Student: The target is an ArsR-type helix-turn-helix protein from unclassified Candidatus Bathyarchaeota, possibly just one domain of it. The site spans its first helix and its C-terminal end.

Target: MEETKERHQRYLRAMNNPVRRKILRELKGGSATIEDLKTRTDLDEKTLSWHLDILEWGYCVEKQMKDNRVYYLLTKEGSVIDYIDK

Starting binder, 66 residues: QKMTKKEYIKMFKEDYSILSKIAQTLKKAGDEKAKELLKFVKRMLYNLRDDYREQMRKFEEEEALQ

A model of the two together, with the target as the first chain:
């Protein structure tokens, strides 16, 4: 897939938020369900879902269905988080 | 809703600074994953500079019509 200017702009917007970077940090160890992320981030489900939608729109995370459960995982590009926000 | 020239320049400078800092960090890390991510960030920097040139031309055209 081509990397468009729009795709890059979405990525920057998604990454440039401290709450969303906290969510990404909690995915560094592997995929997680929304329930796992609620516990790890201390965010309510509606707030968490809203941020996850933005992260997906910005190509920082993706969904994976496993055993009838939705898992969120870092994309390759979302894994930039491994190197920032120590 | 249309962004002003001043607002656009501010956004560009902030985005460029963030990406430049990330690129420096990835270059220092130097592992294989960091090298691949650095290629991605460099493509982002290239596109951001290209967009800046295009947008500046558009602002100059608007100003010339004043």
């Amino acid at each position: 897939m081509e990397e468009t200017k729009e795709r890059h702009q979405r990525y920057l917007r998604a990454m440039n938020n401290p709450v969303r970077r906290k969510i990404l940090r909690e995915l560094k160890g592997g995929s997680a369900t929304i329930e796992d992320l609620k516990t790890r981030t201390d965010l309510d489900e509606k707030t968490l879902s809203w941020h996850l939608d933005i992260l997906e729109w910005g190509y920082c995370v993706e969904k994976q269905m496993k055993d009838n459960r939705v898992y969120y995982l870092l994309t390759k590009e979302g894994s930039v988080i491994d190197y920032i926000d120590k | 809703q249309k962004m002003t020239k001043k607002e656009y320049i501010k956004m560009f400078k902030e985005d460029y600074s963030i990406l430049s800092k990330i690129a420096q960090t990835l270059k220092k890390a130097g592992d294989e994953k960091a090298k691949e991510l650095l290629k991605f960030v460099k493509r982002m920097l290239y596109n951001l500079r290209d967009d800046y040139r295009e947008q500046m031309r558009k602002f100059e055209e608007e100003e010339a019509l004043q």

Tutor: Two binder helices lie across that site, meeting target H8, Y11 and L12 on one side and V80 and Y83 on the other. Each mutant alters the incumbent, the best binder so far. All structures and binding changes here are computed predictions rather than measurements.

Student: What do D15->W, I18->S, L26->M and A34->F do? Binder D15 rests on target L12, I18 grazes target N16, and L26 and A34 meet target Y83.

Tutor: The mutant comes out far behind in the prediction, with no reliable placement. Phenylalanine may crowd target Y83, but no mutation can be blamed individually.

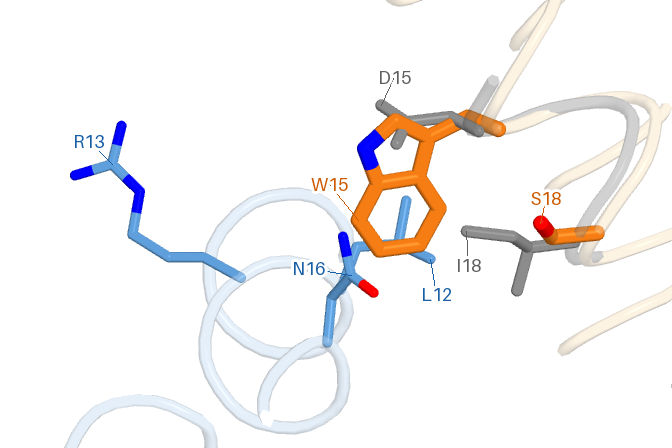
D15->W and I18->S on the earlier pose near target L12, R13 and N16, with old side chains gray, new ones orange and target residues blue. Here and below, any dashes link polar atoms that lie close in one sampled model; the text goes by what most predictions agree on, which may be fewer bonds.

Student: And I22->A, L37->F, R43->N and M44->Y? On the target, I22 brushes V80 and I84, L37 contacts K76, V80 and Y83, R43 pairs with E3, and M44 meets H8 and Y11.

Tutor: A large predicted loss, with the pose uncertain. Rigid rings may fit poorly where leucine and methionine sat.

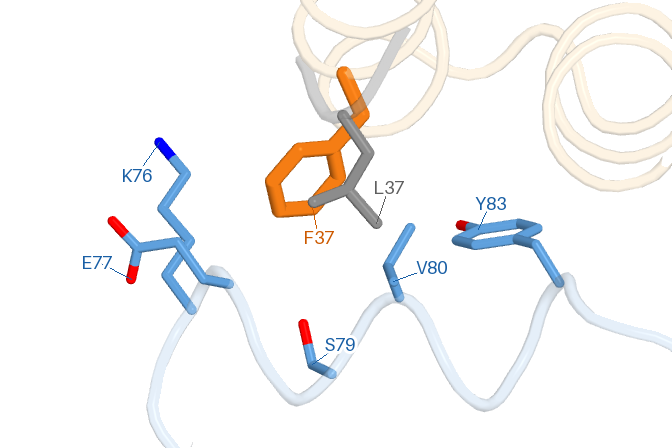
L37->F beside target K76, V80 and Y83.

Student: What about D15->Y and K21->E? D15 lies against target L12, while K21 has no lasting contact.

Tutor: This is predicted to boost binding and becomes the incumbent. Y15 covers target L12 and N16, and binder E14 and D51 gain hydrogen bonds to target N16 and Q9. A ring plausibly suits leucine better than a carboxylate does, though E21, still without steady contact, could contribute.

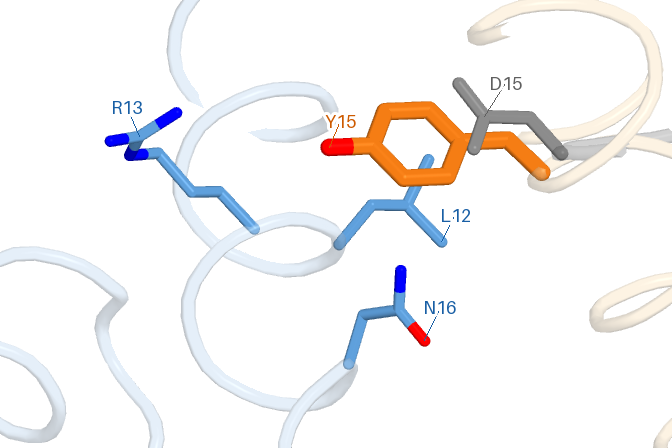
D15->Y beside target L12, R13 and N16.

Student: Next come E14->S, L19->Y, L26->V and M44->Q. On the target, E14 bonds to N16, L19 meets L12, L26 meets Y83, and M44 meets H8 and Y11.

Tutor: The calculation strongly disfavors it and settles on no pose. Reshaping several hydrophobic contacts at once may spoil the fit.

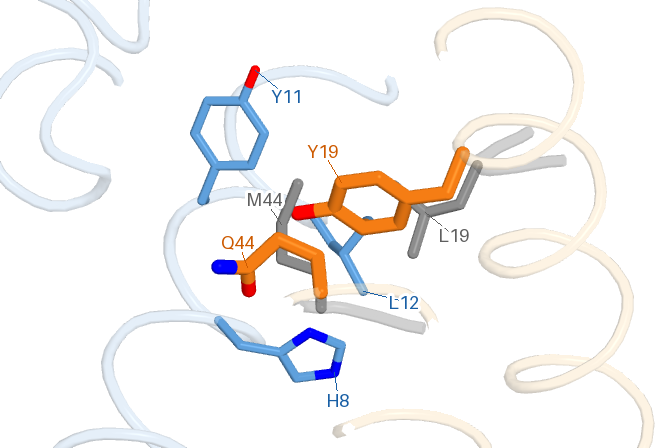
M44->Q and L19->Y near target H8, Y11 and L12.

Student: Take Y15->R, L19->Y, D31->E and L37->H. Y15 and L19 share target L12, D31 hydrogen-bonds to target Y83, and L37 covers target V80 and Y83.

Tutor: It is predicted to destabilize the complex greatly, leaving the placement doubtful. Arginine and histidine bring polar groups to greasy surfaces, a possible cost.

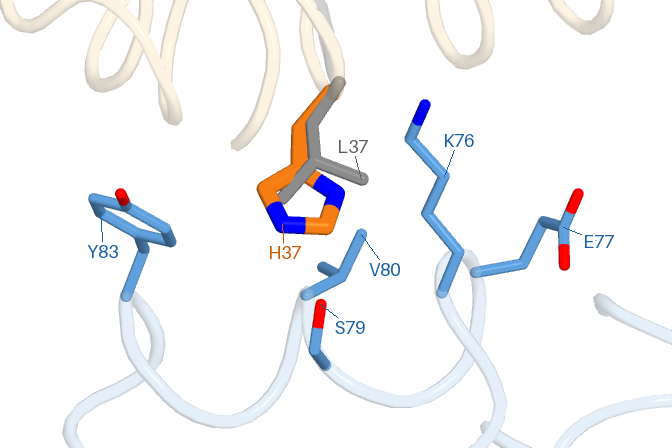
L37->H on the earlier pose near target V80 and Y83.

Student: How about I22->V, K33->R, F40->Y and M44->L? On the target, I22 touches V80 and I84, K33 pairs with D82, F40 meets Y11 and E77, and M44 meets H8 and Y11.

Tutor: Conservative as they are, they bring a large predicted loss and no trustworthy pose. The old contacts don't reveal why.

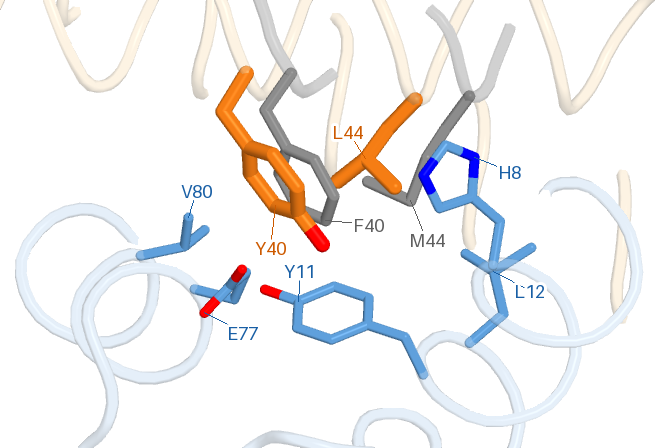
F40->Y and M44->L near target H8, Y11 and E77.

Student: And I22->A with N47->H? I22 sits on target V80 and I84; N47 lies along target K5 and hydrogen-bonds to target H8.

Tutor: Predicted binding is about level, so the incumbent stays. H47 keeps the bond to target H8, and A22 meets target Y83. Binder I18 gains target I84 while L19 loses target L12, so the changes may cancel.

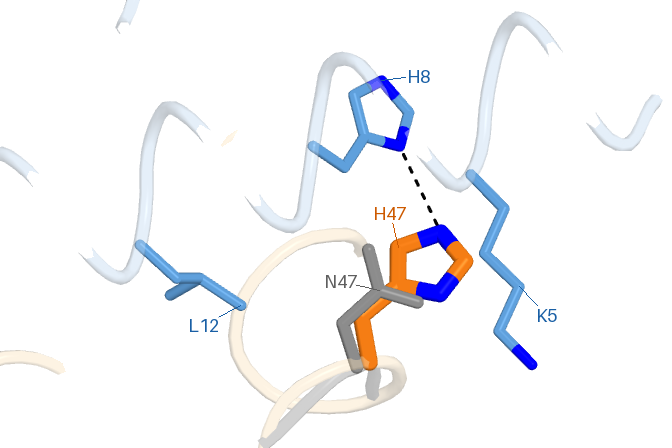
N47->H near target K5, H8 and L12, with the old binder on the new pose.

Student: What of E36->N and L37->K? E36 skims target K76, and L37 rests against target V80 and Y83.

Tutor: This falls far behind in the prediction, without a dependable pose. Lysine probably puts charge on a hydrophobic patch, beside the like-charged target K76.

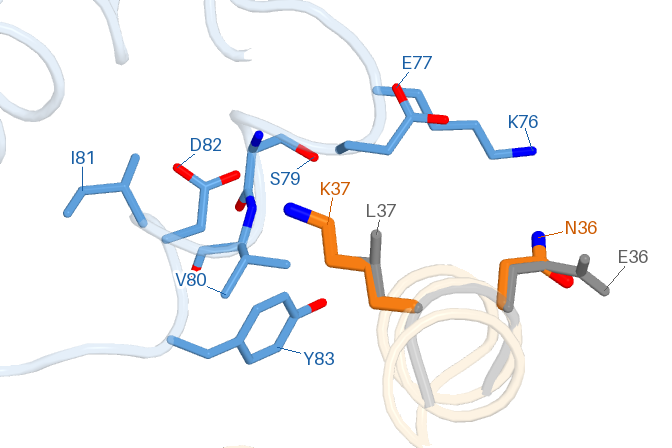
L37->K and E36->N on the earlier pose near target K76, V80 and Y83.

Student: Then M44->V and D51->N? M44 contacts target H8 and Y11, and D51 hydrogen-bonds to target Q9.

Tutor: They are predicted to diminish binding sharply. V44 touches target H8 and L12 but misses Y11, and N51 loses the hydrogen bond. Methionine's flexible reach may matter, though either mutation could be responsible.

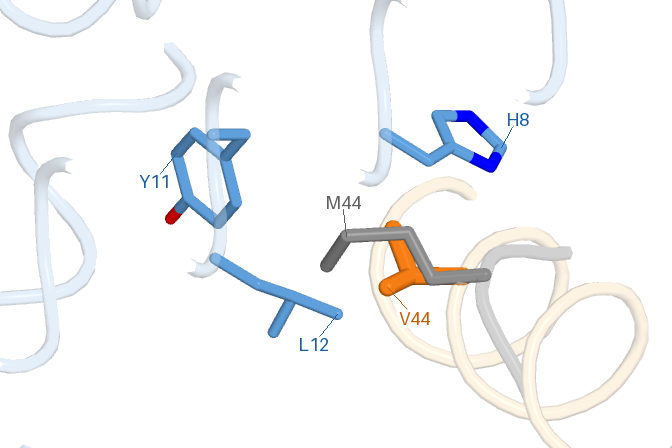
M44->V beside target H8, Y11 and L12.

Student: Consider E14->P, I18->F, L19->M and E36->F. E14 and I18 engage target N16, L19 meets target L12, and E36 grazes target K76.

Tutor: The calculation heavily disfavors them. F18 spreads over target L12, M15 and N16, M19 keeps target L12, and F36 reaches target K76. But P14 loses the hydrogen bond, and proline may distort the helix.

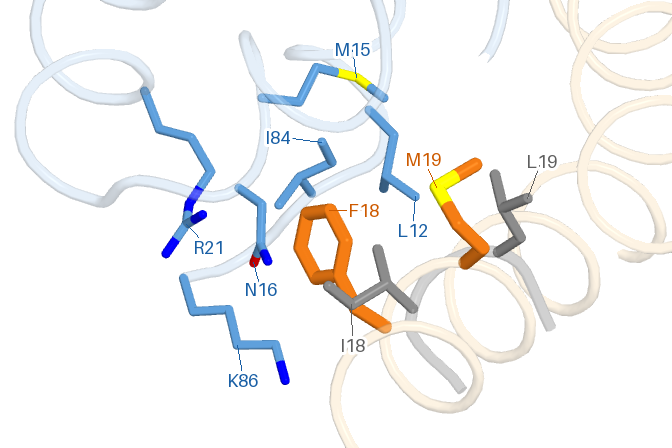
I18->F and L19->M near target L12, M15 and N16.

Student: What about E14->Q, I18->L, I22->A and N47->H? On the target, E14 and I18 engage N16, I22 covers V80 and I84, and N47 meets K5 and H8.

Tutor: A predicted gain, and all four carry forward. On the target, Q14 still bonds to N16, L18 reaches M15, N16, R21 and K86, A22 keeps I84, and H47 adds T4. Binder S17 and E21 now engage the target's tail. Since I22->A with N47->H was neutral, Q14 or L18 seems to make the difference, perhaps because leucine branches farther out than isoleucine.

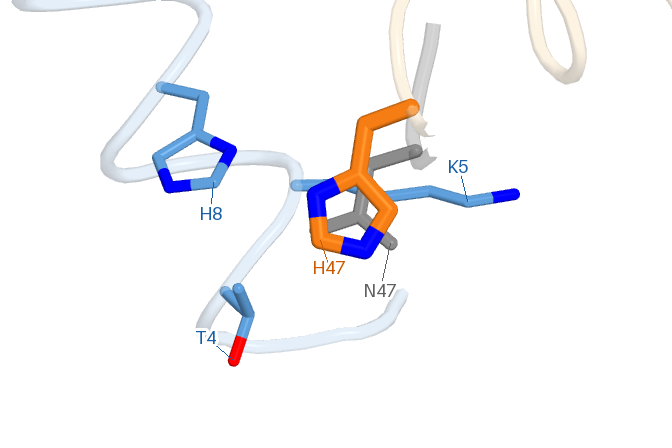
N47->H beside target T4, K5 and H8.

Student: Next, Q14->N, E21->A, F40->A and H47->R? On the target, Q14 bonds to N16, E21 to K86 and the D85 backbone, and H47 to H8; F40 covers Y11, E77 and V80.

Tutor: A steep predicted loss, with no credible pose. The alanines likely remove both a salt bridge and broad aromatic packing.

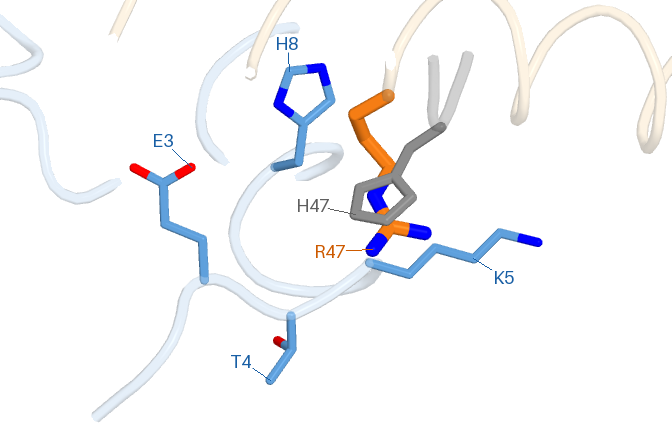
H47->R near target T4, K5 and H8.

Student: And E21->K, A22->I, F40->L and D50->N? On the target, E21 pairs with K86, A22 touches I84, F40 spans Y11, E77 and V80, and D50 pairs with K5.

Tutor: The mutant ends far behind in the prediction. I22 adds target V80, but K21 and N50 lose steady contact and L40 retains only target E77. Charge reversal and reduced packing probably outweigh the addition.

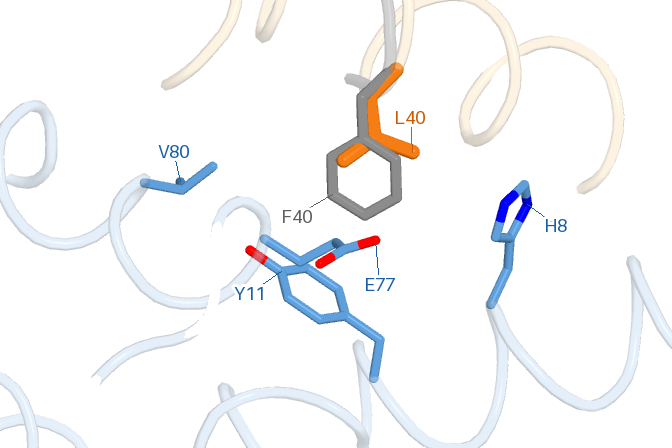
F40->L near target Y11, E77 and V80.

Student: How do L18->I, A22->L, T25->V and M44->H fare? On the target, L18 reaches from M15 to K86, A22 meets I84, T25 bonds to the Y83 backbone, and M44 meets H8 and Y11.

Tutor: They are predicted to destabilize the complex severely, and the pose is unresolved. Valine lacks threonine's bonding hydroxyl, one of several possible causes.

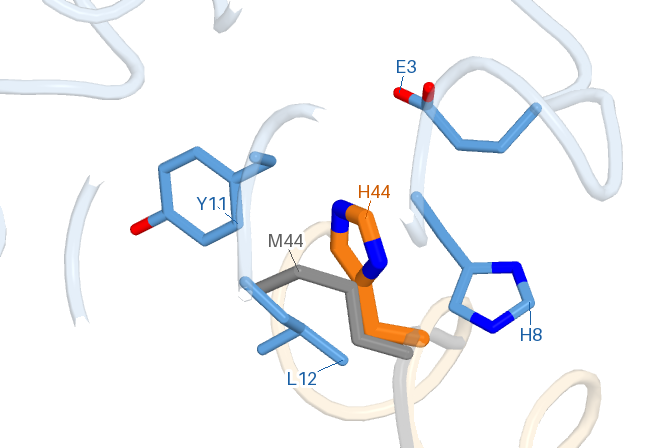
M44->H near target H8, Y11 and L12.

Student: Take L19->E and K33->N. L19 leans on target L12, and K33 just brushes target S79.

Tutor: Predicted binding is greatly diminished. E19 keeps target L12 and hydrogen-bonds to target Y11, while N33 makes only glancing contact. That bond probably cannot repay stripping water from a carboxylate.

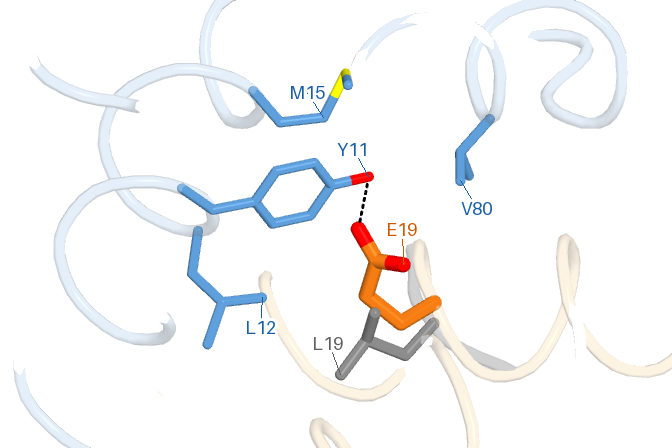
L19->E among target Y11, L12, M15 and V80.

Student: What of Y15->N and E21->K? Y15 covers target L12, R13 and N16; E21 lies along target I84, D85 and K86.

Tutor: This comes out behind in the prediction, plainly but less drastically. N15 keeps target L12 and bonds to target N16, but loses target R13. K21 merely grazes target Y83, possibly repelled by target K86.

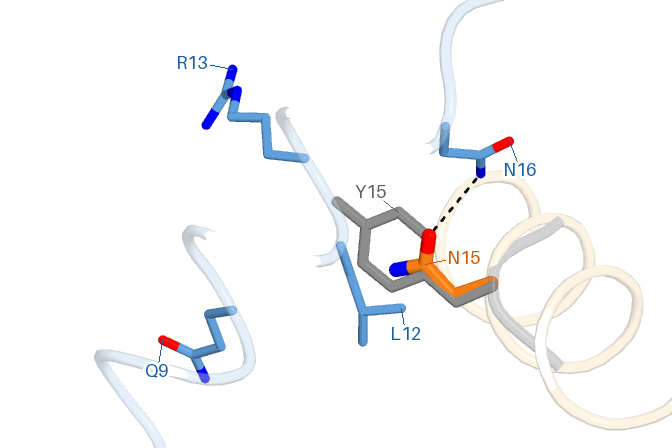
Y15->N near target L12, R13 and N16.

Student: And Q14->M, Y15->R, E21->R and A22->G? On the target, Q14 bonds to N16, Y15 spans L12, R13 and N16, E21 pairs with K86, and A22 meets I84.

Tutor: They are strongly disfavored by the calculation. Binder R21 forms a salt bridge with target D85, but M14 loses the hydrogen bond, R15 keeps only target L12, and G22 hardly makes contact. Glycine may also loosen the helix.

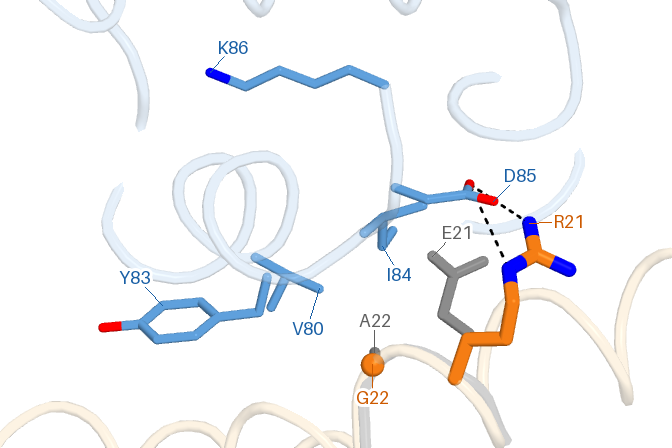
E21->R and A22->G near target Y83, I84, D85 and K86.

Student: What about Y15->L and L18->N? Y15 covers target L12, R13 and N16, and L18 contacts target M15, N16, R21 and K86.

Tutor: The predicted loss is large. L15 gives up target R13, N18 touches only target I84, and binder Q14 and S17 lose their hydrogen bonds. The original pair may brace this whole region.

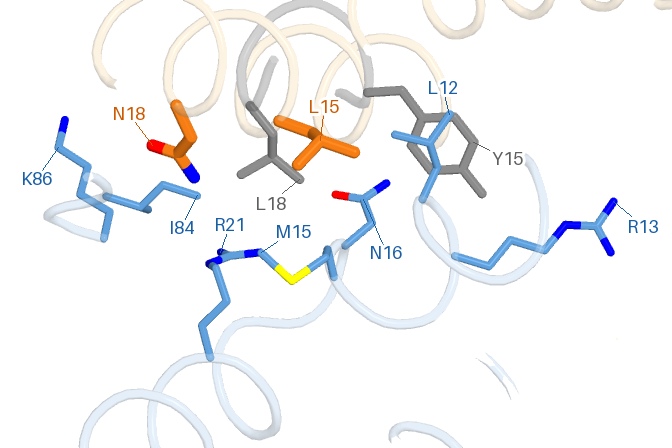
L18->N and Y15->L near target L12, M15, N16 and I84.

Student: And S17->A with D50->E? S17 hydrogen-bonds to target K86, and D50 forms a salt bridge with target K5.

Tutor: Predicted binding is essentially unchanged, and the incumbent stays. A17 only skims target K86 and E50 has no lasting contact, suggesting that these polar links add little.

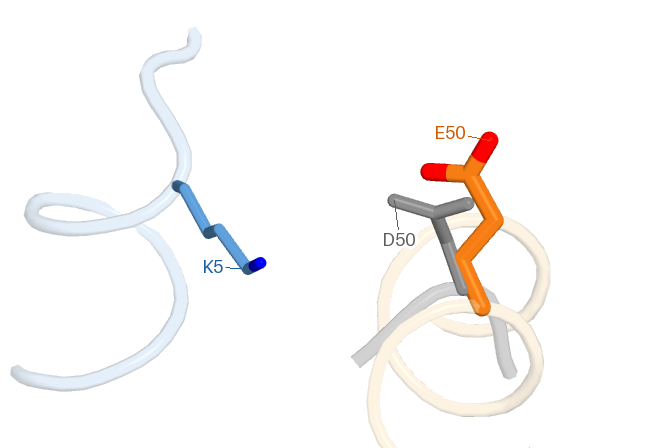
D50->E near target K5.

Student: Which design is best overall?

Tutor: The one carrying E14->Q, D15->Y, I18->L, K21->E, I22->A and N47->H. It comes out far ahead of the start in the prediction, with a confidently modelled interface.

Final binder: QKMTKKEYIKMFKQYYSLLSEAAQTLKKAGDEKAKELLKFVKRMLYHLRDDYREQMRKFEEEEALQ

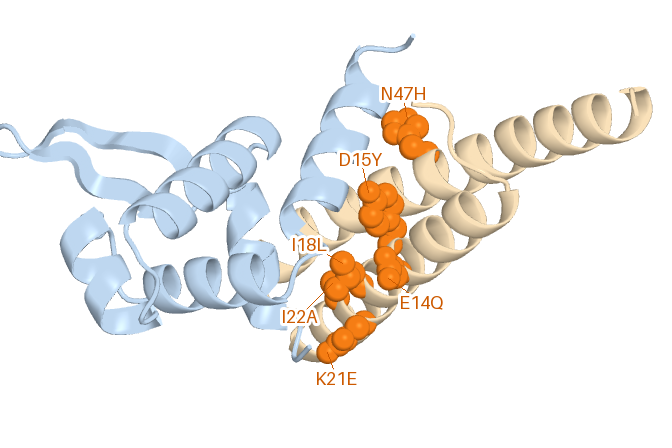
The final complex, target pale blue and binder pale orange, with side chains that differ from the start as orange spheres.

Student: So what does this target want?

Tutor: On the binder's first helix, the predictions favor tyrosine at 15 over target L12, R13 and N16, leucine at 18 toward target M15, and leucine at 19 against target L12. Around these, they favor glutamine at 14 bonding to target N16, glutamate at 21 facing target K86, alanine at 22 beside target I84, and T25 and L26 against target Y83.

On the second helix, they favor hydrophobic L37, F40 and M44 across target V80, Y83 and Y11, with histidine at 47 bonding to target H8. The polar links from binder 17 and 50 look dispensable.

They argue against charge at 19 or 37, a positive residue at 21, replacing F40 or M44, and proline or glycine in the first helix. Because mutations always came in groups, these single-position preferences remain inferences.